The starting design is a 73-residue minibinder modelled against the peptidase C4 domain of the Bean yellow mosaic virus polyprotein.

Target: SLSKIGGLRDYNPIAANVCLLENESAEYCDEIYGIGYGNVIITNQHLFRHNNGELTIKSKHGTFKCKNTCALKLLPIEGHDLLLIQMPKDFPVFPQKLRFREPTHEDKIVLVSTNFQEKSFSSVVSESSNISRVKQANFFKHWISTVAGQCGNPMVSTKDGFIVGIHSLTAVSGDLNVFTSIPPNFEDEVLKQMSKKSWCCGWKLNMSQIGWDGIKIVD

Starting design: MTDRERLRQLYAEIEAAEARGTEAGRELADRLRPEQRRLARRVAVANARATGLRQPPPIIDFKGDAGLLMPNN

Predicted starting complex, target first:
Amino acid sequence: SLSKIGGLRDYNPIAANVCLLENESAEYCDEIYGIGYGNVIITNQHLFRHNNGELTIKSKHGTFKCKNTCALKLLPIEGHDLLLIQMPKDFPVFPQKLRFREPTHEDKIVLVSTNFQEKSFSSVVSESSNISRVKQANFFKHWISTVAGQCGNPMVSTKDGFIVGIHSLTAVSGDLNVFTSIPPNFEDEVLKQMSKKSWCCGWKLNMSQIGWDGIKIVD
Amino acid sequence: MTDRERLRQLYAEIEAAEARGTEAGRELADRLRPEQRRLARRVAVANARATGLRQPPPIIDFKGDAGLLMPNN
């Protein structure tokens, strides 16, 4: 529950729904985070660089494996590094109490994560950061220190405890980070309308669909 | 100086050159970009080795606004 005695916000309800996701194939092994919400996991589109892998999900509900990621039902969010994964019927359902909204430039955010050790987990909450929008993109700069693998962690506004994005990119130089924003009306037009959406099978990373079409690795 | 320190320096130099709004500034920025991209690729390859990735990550540029970025995997 939320308590504001002394101005401190309790991020444990968010941390409790954070999942650790491993997508392993012959060519790639990516381990990043996601957020459980009902029967879906919200994560980065770039987790699916390859769609012929095995997905392992570690959460408060235990470990779940999907041996054929090309059969998963996916909903990519165009223009964002956001993807919803529809879980099979035997996967436990998460509460649908987390709140999501578009960030504003006045937001201060923290990164909320979970440390999975043995048979328990503990919340991890960063120091706060200001944010700055990447021009003409659905991405925001932030200055919270991260390590490899922290993609997918919720970026949470200290104003109201709403999730305003998920961590996505790091500067190659190491001096800033970038999260992908929650789109406007995400709750009403995506989360409440999930049964009406056309879910994709066999989806594979499309850099231009994410808005990553400005540069390729070349020299 | 490390490759990461040089990348930070290059980003600042390119940003300053572009901000001049002149042909000379644009030409300077263009001369610096190949080194920036070479160093970024070298750092991304080293990061892939250190984290067990089989392929280096893509490098992303939002048209100069945030420097060169990569997925934080």
């Amino acid at each position: 529950s939320l308590s504001k005695i002394g101005g401190l916000r309790d991020y444990n309800p968010i941390a409790a729904n954070v999942c650790l996701l491993e997508n392993e194939s012959a060519e790639y092994c990516d381990e990043i985070y996601g957020i459980g919400y009902g029967n879906v996991i919200i994560t980065n589109q770039h987790l699916f660089r390859h769609n012929n892998g095995e997905l392992t999900i570690k959460s408060k509900h235990g470990t779940f494996k999907c041996k054929n990621t090309c059969a998963l039902k996916l909903l990519p969010i165009e223009g964002h590094d956001l993807l919803l994964i529809q879980m099979p019927k035997d996967f436990p359902v998460f509460p649908q109490k987390l709140r999501f909204r578009e960030p504003t430039h006045e937001d201060k955010i923290v990164l909320v994560s979970t440390n999975f050790q043995e048979k328990s987990f503990s919340s991890v909450v960063s120091e706060s950061s200001n944010i700055s929008r990447v021009k003409q993109a659905n991405f925001f700069k932030h200055w919270i220190s991260t390590v490899a693998g922290q993609c997918g962690n919720p970026m949470v506004s200290t104003k109201d405890g709403f999730i305003v994005g998920i961590h996505s990119l790091t500067a190659v130089s190491g001096d800033l980070n970038v999260f992908t924003s929650i789109p406007p009306n995400f709750e009403d037009e995506v989360l409440k309308q999930m049964s009406k959406k056309s879910w994709c099978c066999g989806w594979k990373l499309n850099m231009s669909q994410i808005g990553w079409d400005g540069i390729k690795i070349v020299d | 100086m490390t490759d990461r320190e040089r990348l930070r320096q290059l980003y600042a130099e390119i940003e300053a050159a572009e901000a001049r709004g002149t042909e000379a500034g644009r030409e300077l920025a263009d001369r610096l970009r190949p080194e920036q991209r070479r160093l970024a690729r070298r750092v991304a390859v080293a990061n892939a080795r250190a984290t067990g990735l089989r392929q280096p990550p893509p490098i992303i540029d939002f048209k100069g606004d945030a420097g060169l970025l990569m997925p934080n995997n």

Two binder helices rest against the target's V172–S173 loop. A long tail follows, with F62 against a hydrophobic patch, L68–M70 paired with the target backbone, and the last residues beside target H46. Residues belong to the binder unless marked as the target's. All structures and binding effects here come from computation rather than measurement. Each mutant is compared with the reference, the best design so far.

## Mutant 1

With I59V, L68M and P71H, the predicted interaction is severely undermined. In the reference, I59 touches target I217, L68 pairs with the backbone of target V172, and P71 lies against target H46, L169 and W212. Losing proline's rigidity may matter, but the mutant cannot be placed reliably, so the cause stays open.

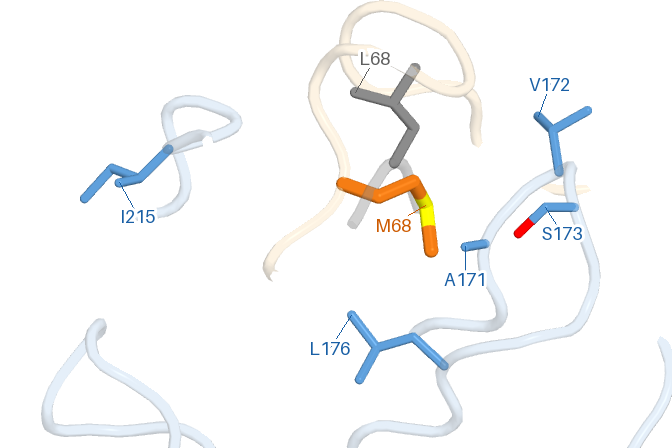
L68M near target A171, V172 and S173, with the old side chain gray, the new one orange and target residues blue. In every panel, a dashed line is a polar contact in that particular model; the text follows the consensus of the predictions, so the two can differ.

## Mutant 2

For R37L and L69Y, predicted affinity is badly compromised. The binder sits differently: L37 meets target V218, while residue 69 leaves target L169, T170, A171 and V178 for target D175. Vacating that largely nonpolar site is plausibly costly, though neither substitution is tested alone.

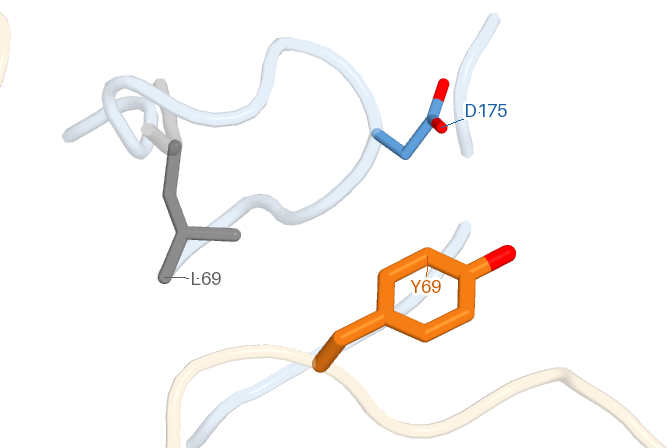
L69Y and target D175, with the old binder laid onto the new pose.

## Mutant 3

Where Q55H and L69Y are made, computed affinity is roughly preserved. Despite a shifted pose, H55 still touches target Y28, and Y69 keeps leucine's partners while adding target L176. Tyrosine can therefore fit here. The starting design remains the reference.

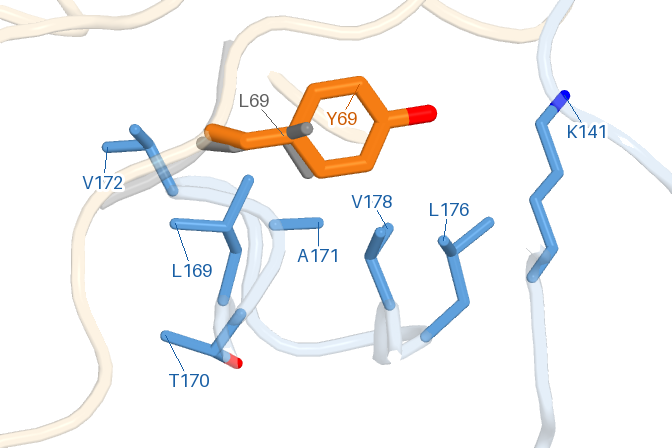
L69Y among target L169, T170, A171, L176 and V178.

## Mutant 4

The L69F, M70L variant is predicted to bind far better and becomes the reference. F69 adds target L176 to leucine's contacts, suggesting that the larger ring fills the site more fully. L70 keeps its backbone bond to target T170 but stops packing against it. Elsewhere, Y11 gains contacts with target K141 and L176. The credit belongs to the pair.

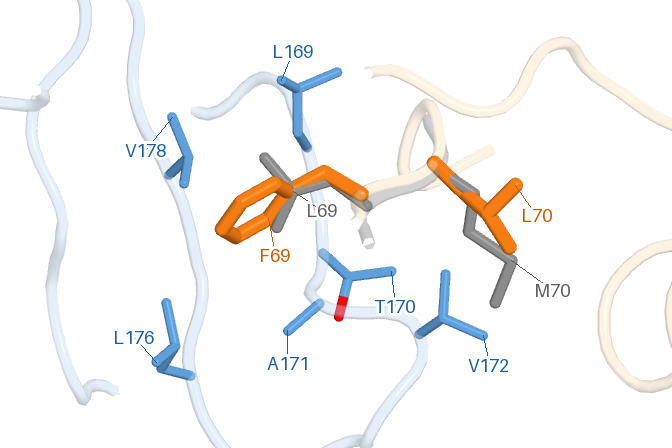
L69F and M70L beside target L169, T170, V172 and L176.

## Mutant 5

Put simply, R8S, I60D and L68I are expected to make the binder stick far less tightly. No dependable pose emerges. In the reference, R8 engages target S173 and D175, L68 bonds through its backbone, and I60 nestles against target L169, W212 and I215. Burying aspartate's charge there would probably be expensive, although the other substitutions may contribute.

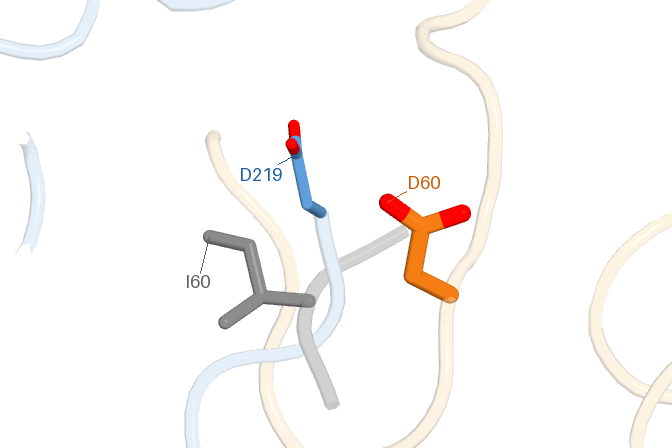
I60D and target D219, with the old binder laid onto the new pose.

## Mutant 6

Due to R37L, D61Q and L70M, the modelled interaction is reinforced, and all three carry forward. Restoring methionine recovers packing against target T170, while R41 and R54 gain hydrogen bonds to the target backbone. Residues 37 and 61 actually lose contacts with target V218, and 61 also with target K216, so their own contacts do not explain the gain.

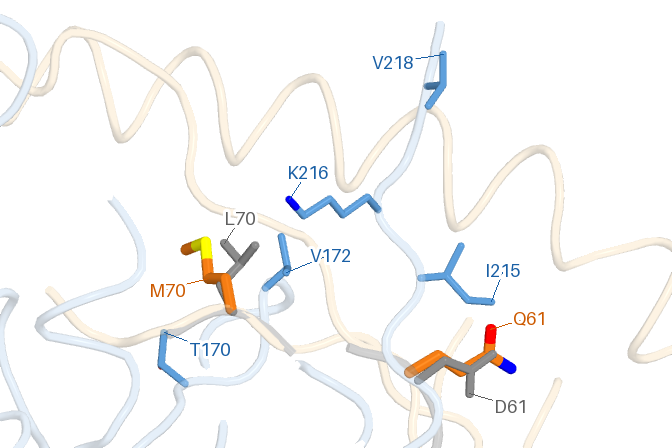
L70M and D61Q with target T170, V172, I215, K216 and V218.

## Mutant 7

Computed affinity for R4N with R41M is compromised. N4 gains hydrogen bonds to the backbone of target V172 and S173, but M41 merely rests against target V218, where arginine made a hydrogen bond. That loss, along with contacts shed by R8, Y11 and R54, may outweigh the new bonds.

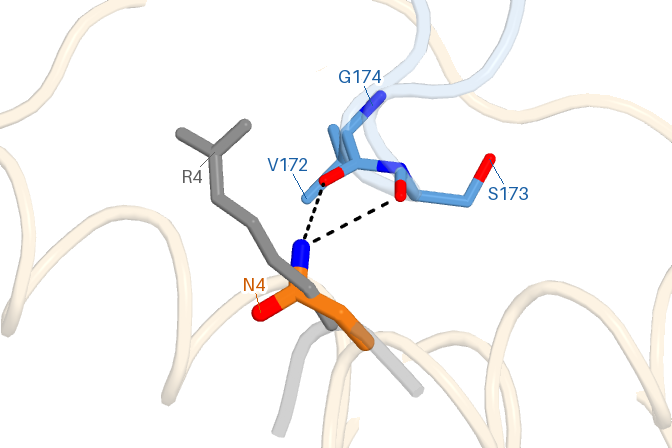
R4N beside target V172, S173 and G174.

## Mutant 8

Where R4L, R8Q and R41Q are made, predicted affinity slips. L4 leans on target S173 and Q8 retains arginine's contacts, but Q41 loses the hydrogen bond to target V218. Both mutants lacking R41 fare worse, hinting that its length and charge are useful. Both also replace R4, however, so the two positions cannot be separated.

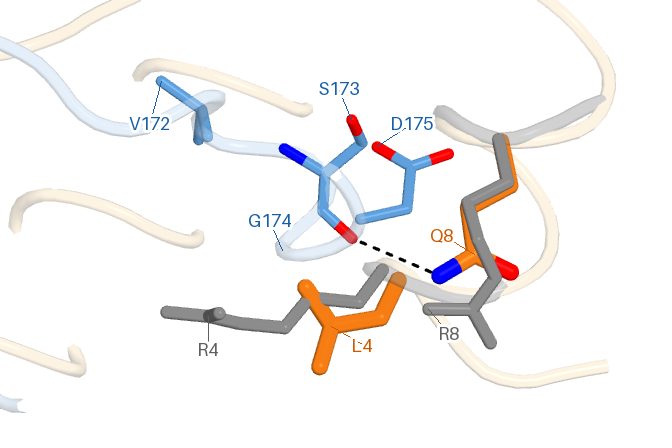
R8Q and R4L along target V172, S173, G174 and D175.

## Mutant 9

The N47Y, Q55H variant is predicted to bind slightly better and takes over as the reference. Y47 reaches target A148, where the shorter asparagine had no lasting contact. Q55 only grazed target H50, whereas H55 lies against target Y28 and bonds to the backbone of target E27. N72 gives up some contacts, perhaps offsetting part of the benefit.

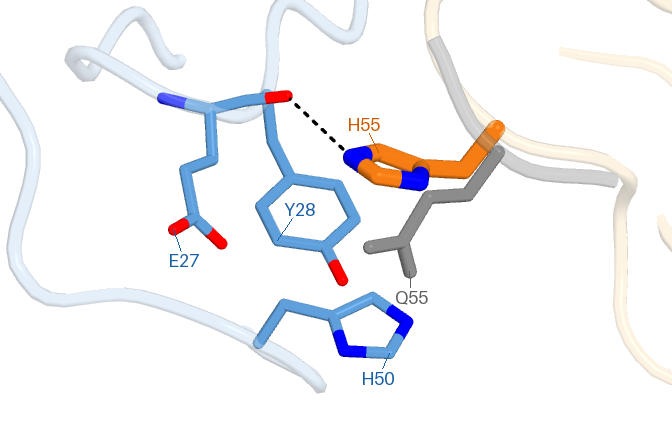
Q55H with target E27, Y28 and H50.

## Mutant 10

Put simply, L7V and F62L loosen the binder's predicted hold. V7 still touches target V172 and S173. L62 stays in the hydrophobic patch, exchanging target A137 for target V178, and Y11 loses its bond to target K141. Smaller side chains may pack less snugly, but the contacts single out neither substitution.

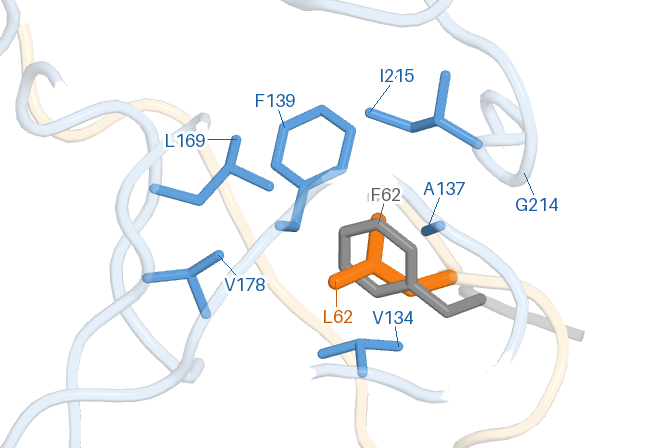
F62L among target V134, A137, F139, L169 and V178.

## Mutant 11

Due to M70L and N72L, the computed interaction is undermined. L70 again loses packing against target T170. Leucine at 72 cannot reproduce asparagine's hydrogen bonds to target T146 and H167, and the backbone bond to target G149 also disappears. This polar site probably prefers an amide, though M70L may share the cost.

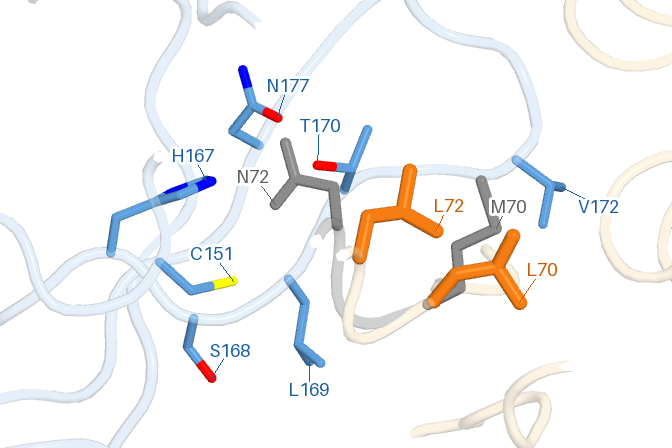
N72L and M70L near target H167, S168, T170 and V172.

## Mutant 12

For R54S and I60W, modelled affinity is essentially unaltered, and the reference stands. S54 loses arginine's salt bridge to target E24 and bonds instead to the backbone of target E27. W60 adds target H46 and L169 to isoleucine's contacts. Gain and loss may cancel, or both may be small.

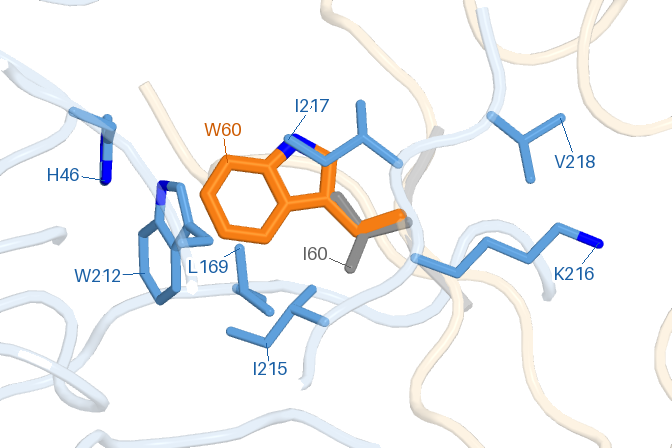
I60W against target H46, L169, W212 and I215.

## Mutant 13

Where H55I and I59Q are made, expected affinity holds about steady, and neither is kept. I55 gives up a hydrogen bond but lies against target E27 and Y28. Q59 loses isoleucine's packing while keeping the backbone bond to target V218, which may matter more than the side chain.

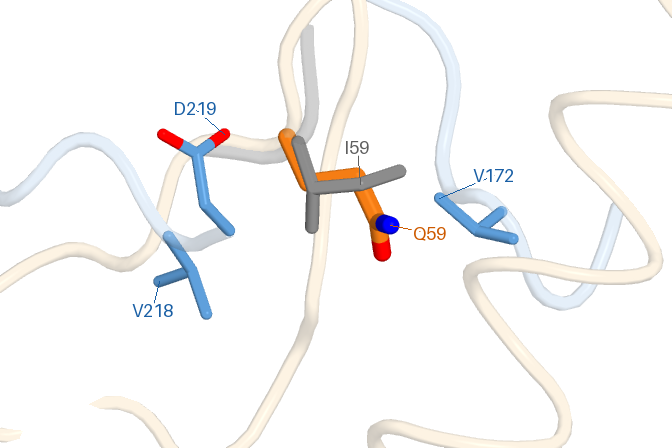
I59Q with target V172, V218 and D219.

## Mutant 14

The Y11T, I60V, F62L variant is predicted to bind about equally, leaving the reference in place. T11 loses target K141 and L176, V60 loses target W212, and L62 again occupies the hydrophobic patch. The contacts do not readily explain this tolerance, which cautions against blaming F62L alone for mutant 10.

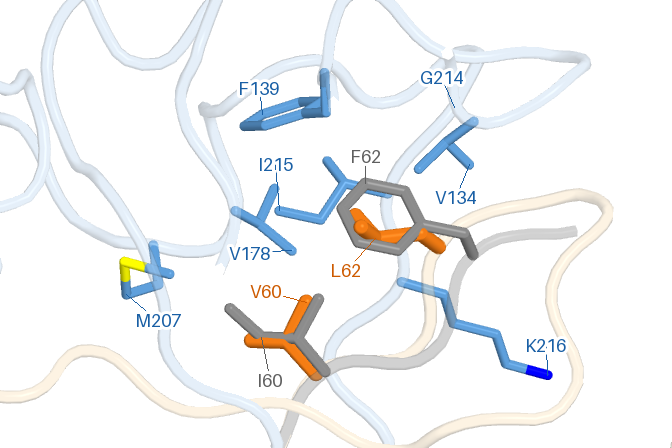
F62L and I60V near target V134, F139, V178 and I215.

## Mutant 15

Put simply, D65G and F69H make the modelled binder stick far less tightly. Glycine removes the salt bridge to target K141, while the smaller, more polar histidine no longer reaches target L176 and V178. Either the lost charge pairing or the thinner hydrophobic packing could be responsible, or both.

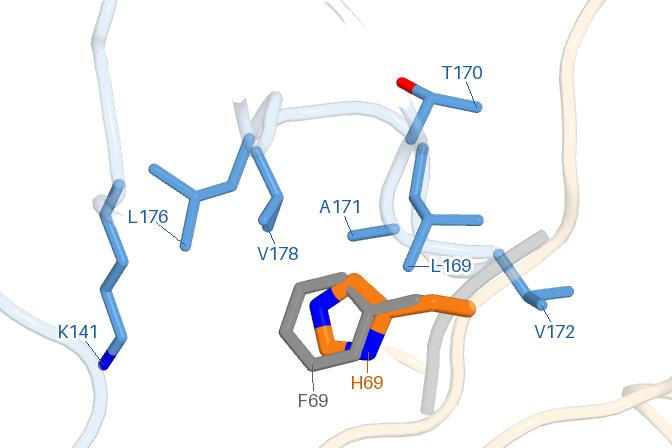
F69H among target K141, L169, A171, L176 and V178.

## What this target wants

The best design is mutant 9, predicted to bind far better than the start. It carries R37L, N47Y, Q55H, D61Q and L69F.

Final design: MTDRERLRQLYAEIEAAEARGTEAGRELADRLRPEQLRLARRVAVAYARATGLRHPPPIIQFKGDAGLFMPNN

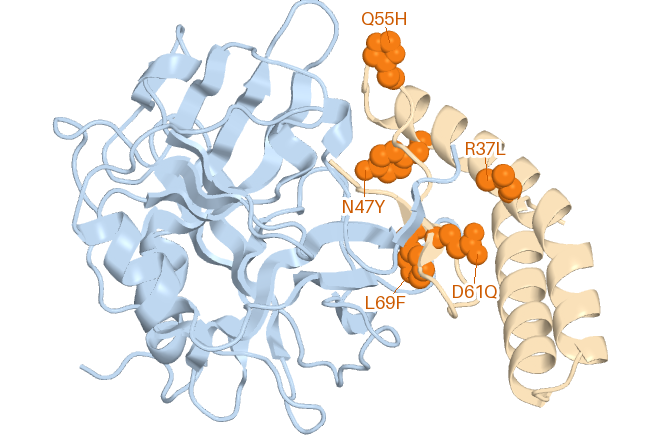
The final complex, with the target pale blue, the binder pale orange and side chains that differ from the start as orange spheres.

The predictions favor a strand at 68–70 paired with target T170 and V172. They favor phenylalanine at 69 against target L169, L176 and V178, methionine at 70, proline at 71 and a hydrogen-bonding asparagine at 72. Around this core, they favor aspartate at 65 facing target K141 and hydrophobic side chains at 60 and 62, with some latitude in size. Keeping arginine at 4 and 41 is also preferred, while Y47 and H55 together add a little. Positions 11, 54, 55 and 59 appear more forgiving.

Because every mutant combines substitutions, these preferences remain inferences. With that caution, the predictions argue against charge at 60, histidine at 69 or 71, and removing the polar side chains at 65 and 72.